Substitutions in a minibinder against a Rhizobiaceae histidine kinase

The target was a histidine kinase from Rhizobiaceae, possibly a single domain of it.

Target sequence: MAKGEATGTNPAAMSAEELRKKALELKLAEMEREDKIKSREAKKHSEFVEDFFRKHIGDDERAVIRRVVTKAAADGKFEAMVYSFPSSFCTDSGRAINNNLQGWQNTLQGKAKEVYELFETVGRPQGYTLKAVVINYPGGMPGDIGFFLGWEPPLE

Starting binder sequence: MKIKLSFEDENGKEYLEAEIEINAGYASEAFLKQLLKAYYPEDSEDFKEFVEEFRKEREEFENQ

Modelled complex:
């Protein structure tokens, strides 16, 4: 029975990967059994992840982006942050963005990928640029990523 | 947290532009501020209250 503590584990019964998967399953089951009061927070967290990876950018979010850009331009700025997400939501944990590597857009997932595609179909044809930047380093590791939409004329 | 983003038009009529949920679990404070600047003065009570609420929610997620 893989649900208990590790005292019942027999050698050679499972691979290391299978043991890690089982341990995760046991941890999730324990949380469900022992702390139903905290299930509300776990459900909220799961909903945030589902929202980011499975849902789409809507018309309200597009309108907000337009307002953000308009305000920044009125303030004399040539760029504005139009989206943000954790580096852990990239397939490479933000390595390509953090190191300014070509092809960083291929590491994007969920809503971040959708925002980038919206930029390519709507923003770039209108002369906008987009850059992705790690904006903080908690514990010395890449934290949040920001997408910055720019409207300054490009230099060669 | 939920933010209702609205203004008054030239006739003084309130116009609701968006209701947006800002998720402290994946959004950054920097993005929240960039968005809030489009709707509220940085020295306004609303701006300060939204930032403080976001910080409290983010601490809760980081402590889990």
């Amino acid at each position: 029975m893989a649900k208990g503590e590790a005292t019942g584990t027999n050698p050679a019964a499972m691979s290391a990967e299978e043991l890690r998967k089982k341990a995760l399953e046991l941890k999730l089951a324990e949380m469900e059994r022992e702390d139903k009061i905290k299930s509300r927070e776990a459900k909220k967290h799961s909903e945030f992840v589902e929202d980011f990876f499975r849902k789409h950018i809507g018309d309200d979010e597009r309108a907000v982006i337009r307002r953000v850009v308009t305000k920044a331009a009125a303030d004399g700025k040539f760029e504005a942050m139009v989206y943000s997400f954790p580096s852990s939501f990239c397939t490479d944990s933000g390595r390509a963005i953090n190191n300014n590597l070509q092809g960083w857009q291929n590491t994007l997932q969920g809503k971040a990928k959708e925002v980038y595609e919206l930029f390519e179909t709507v923003g770039r044809p209108q002369g906008y640029t987009l850059k992705a930047v790690v904006i903080n380093y908690p514990g010395g590791m890449p934290g949040d990523i920001g997408f910055f939409l720019g409207w300054e004329p490009p230099l060669e | 947290m939920k933010i209702k983003l609205s203004f008054e038009d030239e006739n003084g009529k309130e116009y609701l532009e968006a209701e947006i949920e800002i998720n402290a679990g994946y959004a950054s404070e920097a993005f929240l501020k960039q968005l809030l600047k489009a709707y509220y003065p940085e020295d306004s009570e609303d701006f300060k209250e939204f930032v403080e609420e976001f910080r409290k929610e983010r601490e809760e997620f980081e402590n889990q």

Nothing here was measured experimentally; all structures and binding effects are computational predictions.

Candidate 1. Changing the binder's Glu17 to Asp and Tyr26 to Arg was predicted to destabilize the complex. In the starting design, Glu17 on the second strand formed a salt bridge with target Arg67. Tyr26, in a loop, lay against target Phe48, Phe52, Pro86 and Phe89 and hydrogen-bonded to Asp51. The candidate could not be placed reliably, and either the shorter acid or the charge beside a hydrophobic patch could have been responsible.

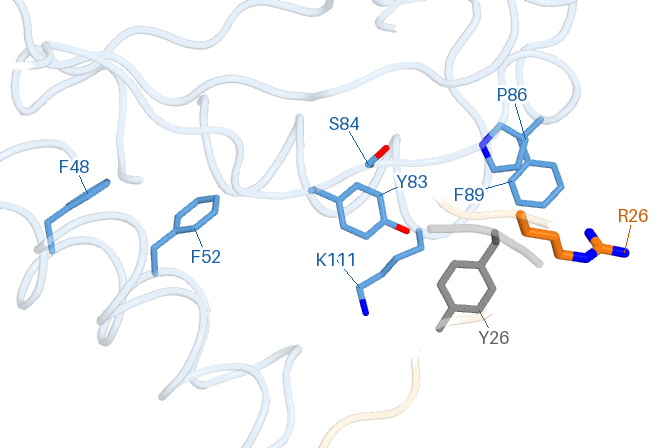
Tyr26 to Arg, with the old side chain gray, the new one orange, and target residues including Phe48, Phe52, Pro86 and Phe89 blue. Each close-up shows one of several predicted models, with close polar atoms joined by dashes; the text goes by what most predictions agree on, which may be fewer bonds.

Candidate 2. With Gln34 to Met and Phe61 to Ala, the design was predicted to bind far worse. Gln34, on the binder's first helix, had touched target Val68, Ala80 and Met81 and hydrogen-bonded to the Met81 backbone. Phe61, on its second helix, had rested on target Phe48. No dependable pose emerged. Methionine cannot reproduce an amide's hydrogen bonding and alanine lacks a ring, so both substitutions may have contributed.

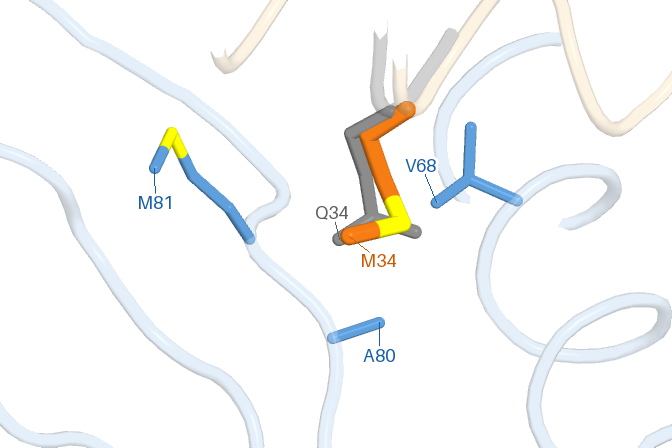
Gln34 to Met beside target Val68, Ala80 and Met81.

Candidate 3. Ala30 to Leu, alone on the binder's first helix, gave worse predicted binding. Alanine had sat against target Met81, which leucine only grazed. Binder Tyr26 lost its contacts with target Asp51 and Phe52, and binder Ser28 lost its hydrogen bond to target Ser84. New contacts appeared at target Asp60 and Val64, suggesting that leucine shifted the binder at the loop's expense.

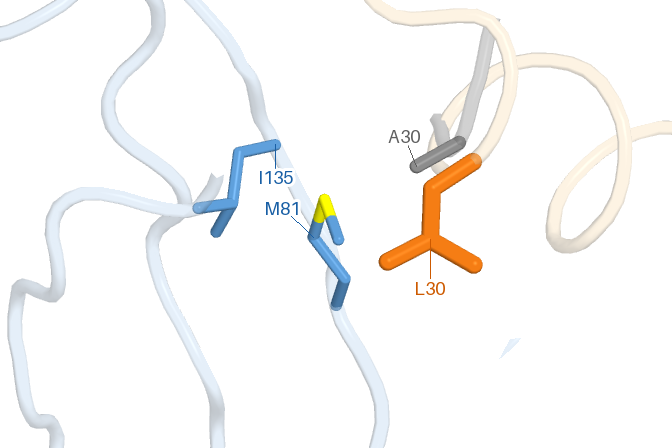
Ala30 to Leu near target Met81 and Ile135.

Candidate 4. Gln34 to Arg with Leu35 to His was predicted to destabilize the complex severely. These neighbors on the binder's first helix had supplied the hydrogen bond to target Met81 and packing against target Val64, respectively. The new arrangement was uncertain, but a charged residue and a polar ring plausibly suited this largely nonpolar surface poorly.

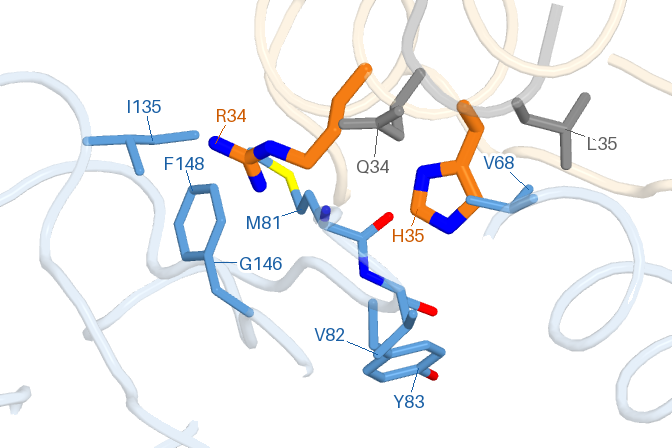
Gln34 to Arg and Leu35 to His, overlaid on the earlier pose near target Val68, Met81, Val82 and Tyr83.

Candidate 5. Far worse binding was predicted for Glu19 to Tyr with Ala30 to Tyr. Binder Glu19, on the second strand, had only brushed target Asp60, while Ala30 had fitted against target Met81. A large ring at position 30 may have been hard to accommodate, though no trustworthy pose was available to show this, and the two substitutions were not separated.

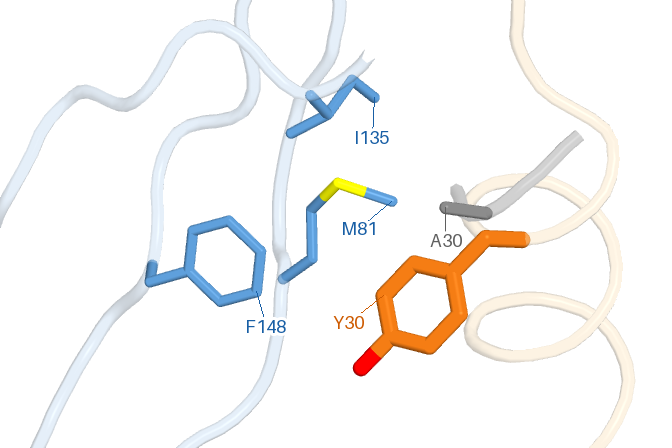
Ala30 to Tyr with target Met81, Ile135 and Phe148.

Candidate 6. Ala30 to Glu and Phe31 to Leu were together predicted to stabilize the complex, and this became the best design so far. On the binder's first helix, Glu30 kept the contact with target Met81 and reached Ile135, despite lying near the like-charged target Asp144. Leu31 covered the same target strand as phenylalanine had, from Met81 through Ser84. The gain could have come from glutamate's reach, leucine's fit or both.

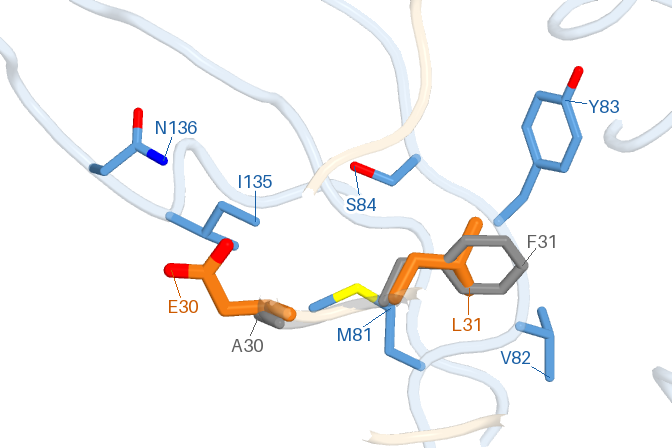
Ala30 to Glu and Phe31 to Leu beside target Met81 through Ser84, Ile135 and Asn136.

Candidate 7. Adding Ser6 to Val and Phe47 to Tyr gave a design predicted to bind better, and both were carried forward. Neither binder position, on the first strand and second helix respectively, held a steady target contact before or after. Binder Ile20 even lost its packing against target Val64, so the contacts did not explain the gain. Valine's preference for strands might have helped the fold.

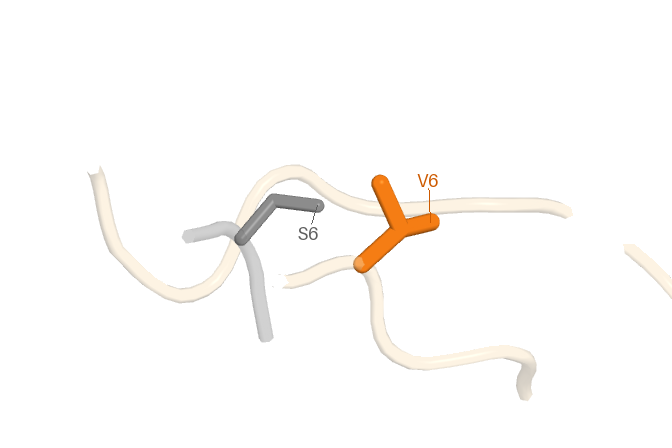
Ser6 to Val, with no target residue close enough to draw.

Candidate 8. Phe7 to Leu with Ala27 to Val was predicted to bind worse than the best design so far. Phe7, on the binder's first strand, had no persistent target contact at this stage, whereas Leu7 leaned on target Arg67. Loop position 27 skimmed target Ser84 either way. The salt bridge from binder Glu17 to Arg67 disappeared, which may have outweighed new contacts from binder Tyr26 and Ala38.

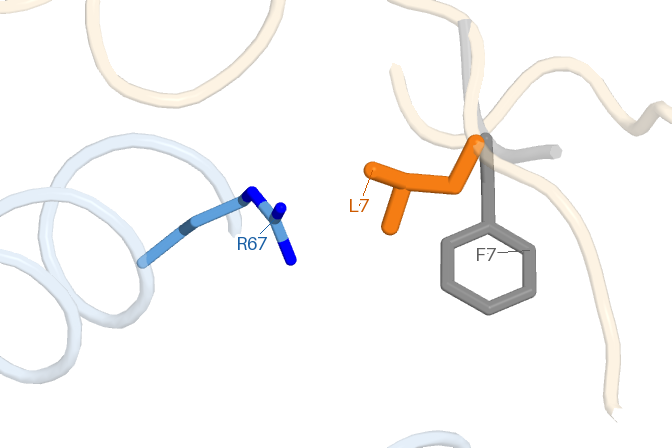
Phe7 to Leu beside target Arg67, with the old binder overlaid on the new pose.

Candidate 9. Pairing Phe7 to Leu with Leu35 to Ile left predicted binding about the same, and the pair was not kept. Binder Leu7 again met target Arg67, and the Glu17 salt bridge again vanished. Position 35 traded target Arg67 and Val68 for Val64, which binder Ile20 also regained. Improved hydrophobic packing may have offset the lost charge pair.

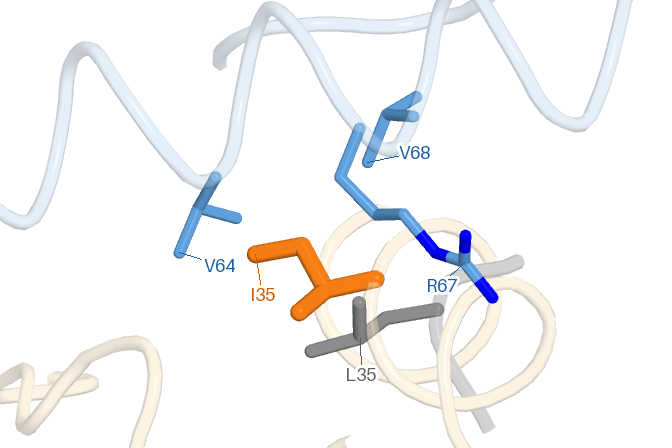
Leu35 to Ile among target Val64, Arg67 and Val68.

Candidate 10. On its own, Glu17 to Met was predicted to destabilize the complex greatly. The substitution removed the binder carboxylate that paired with target Arg67, and no reliable binding arrangement remained. Methionine is similar in length but neutral, so the charge was probably what mattered.

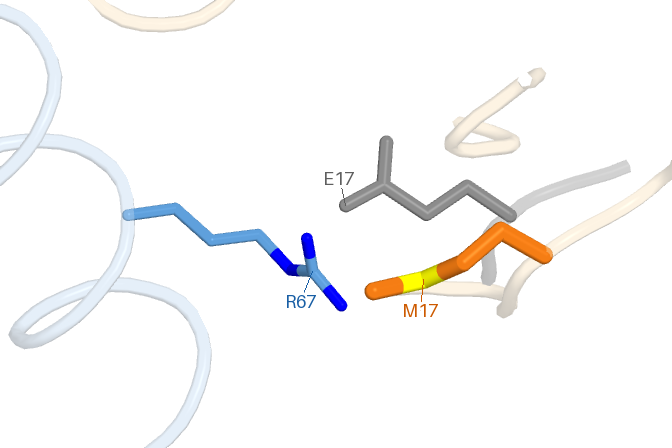
Glu17 to Met, overlaid on the earlier pose beside target Arg67.

Candidate 11. Combining Phe7 to Leu with Glu17 to Met also gave far worse predicted binding. The binder again lacked its acidic partner for target Arg67 and could not be positioned with confidence. Any packing that Leu7 offered apparently did not make up for this.

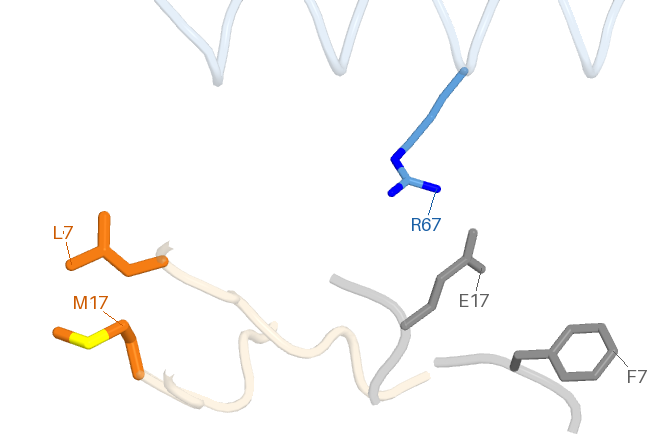
Phe7 to Leu and Glu17 to Met, overlaid on the earlier pose near target Arg67.

Candidate 12. Glu17 to Met with Leu35 to Ile was predicted to bind worse. Binder Met17 found no lasting contact in place of the salt bridge. However, Ile35 lay against target Val64 and Val68, and binder Ile20 exchanged target Asp60 for Val64. The penalty was smaller than with Glu17 to Met alone, suggesting partial compensation by isoleucine.

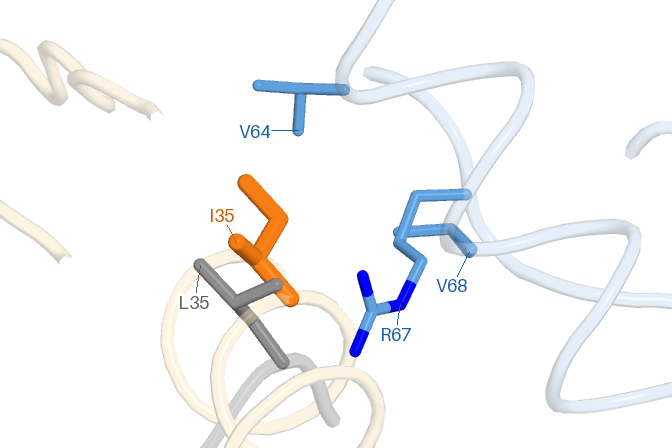
Leu35 to Ile facing target Val64, Arg67 and Val68.

Candidate 13. Ala27 to Val alone made no appreciable difference to predicted binding and was not retained. Both side chains at this binder loop position made only glancing contact with target Ser84. That pointed to Phe7 to Leu as the likelier cause of the loss in candidate 8.

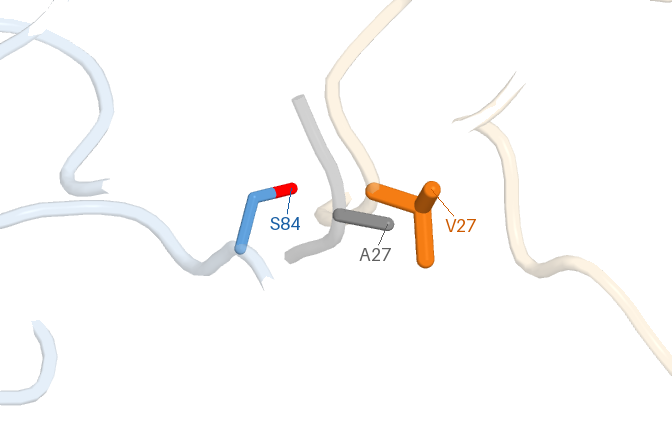
Ala27 to Val next to target Ser84.

Candidate 14. A large destabilization was predicted for Gln34 to Tyr with Leu35 to Val. Binder Gln34 had hydrogen-bonded to the backbone of target Met81, and Leu35 had contacted target Arg67 and Val68. As with the earlier replacements of Gln34, no convincing pose was found. The pattern suggested that the amide mattered, although a second substitution accompanied its loss each time.

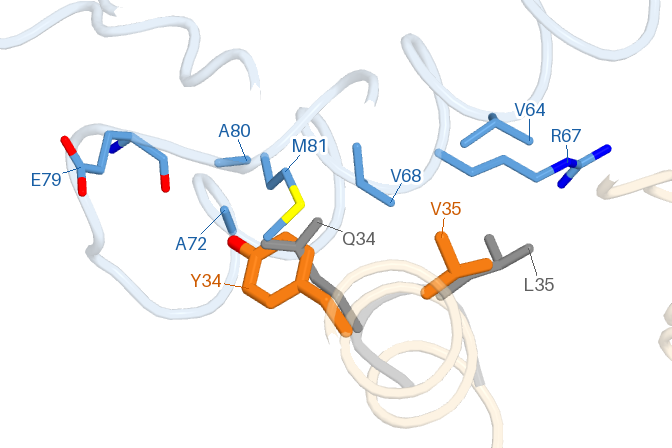
Gln34 to Tyr and Leu35 to Val, overlaid on the earlier pose near target Val64, Arg67, Val68 and Met81.

Candidate 15. Ala27 to Tyr and Tyr39 to Phe together worsened predicted binding. Binder Tyr27 gained packing against target Tyr83, and binder Ile20 against target Val64. Phe39, on the first helix, still touched target Arg67 but lacked the hydroxyl for tyrosine's hydrogen bond to it. That loss may have outweighed the added packing, though a cost from the bulkier loop residue could not be excluded.

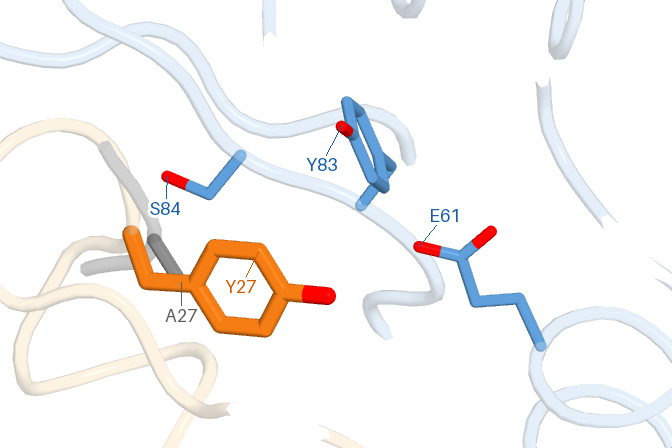
Ala27 to Tyr with target Glu61, Tyr83 and Ser84.

Candidate 16. Leu35 to Ile by itself was predicted to stabilize the complex, giving a new best design so far. Leucine had touched target Arg67 and Val68, whereas isoleucine touched Val64 and Val68, and binder Ile20 recovered its contact with Val64. Branching closer to the backbone seemingly suited these valines on the target helix. Unlike in candidates 9 and 12, the binder's Glu17 salt bridge survived.

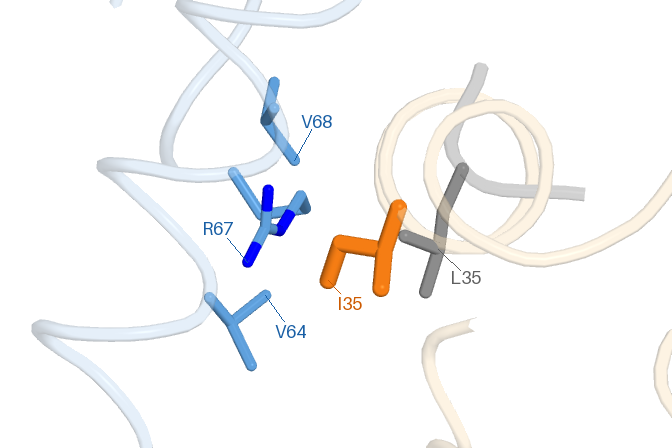
Leu35 to Ile alongside target Val64, Arg67 and Val68.

Candidate 17. With Lys37 to Ser, the design was predicted to bind far worse, and the substitution was dropped. On the binder's first helix, both residues made only marginal contact with target Lys71. Elsewhere, binder Tyr15 lost a hydrogen bond to target Arg67. The local contacts did not explain so large an effect, which may have been indirect.

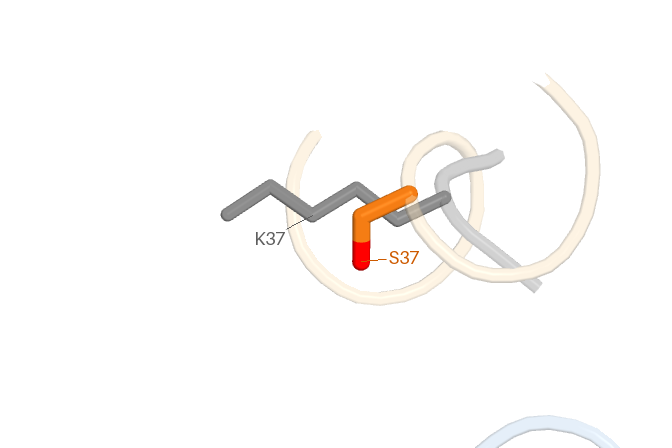
Lys37 to Ser, with no target residue near enough to show.

Candidate 16 was the best design overall and was predicted to bind far better than the starting design, with a confidently modelled interface. It carried Ser6 to Val, Ala30 to Glu, Phe31 to Leu, Leu35 to Ile and Phe47 to Tyr.

Final binder sequence: MKIKLVFEDENGKEYLEAEIEINAGYASEELLKQILKAYYPEDSEDYKEFVEEFRKEREEFENQ

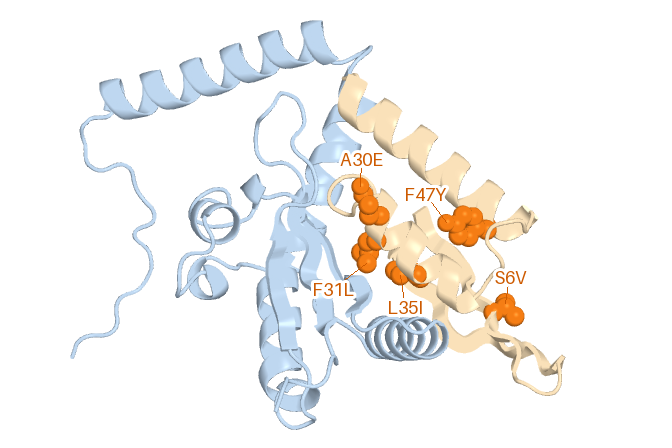
The final complex, with the target pale blue, the binder pale orange and the side chains that differ from the start as orange spheres.

Against this target, the predictions favored glutamate at binder position 17 to pair with target Arg67, with binder Phe7, Tyr15 and Tyr39 gathered around the same arginine. Nearby, they favored branched hydrophobic side chains, with binder Ile35 on target Val64 and Val68, and binder Ile20 also on Val64. Single substitutions supported Glu17 and Ile35 directly.

Evidence for the other main contacts came from paired substitutions. Along the target strand from Ala80 to Ser84, the predictions favored binder Glu30 and Leu31 together, plus Gln34 for its hydrogen bond to the target backbone. They also favored keeping the binder's aromatic Tyr26 and Phe61 on the patch around target Phe48.

The predictions argued against removing the charge at binder position 17, replacing Gln34, putting leucine or tyrosine at position 30, and changing Lys37 to Ser. More generally, added packing gave no net predicted benefit when it came with the loss of an existing salt bridge or hydrogen bond.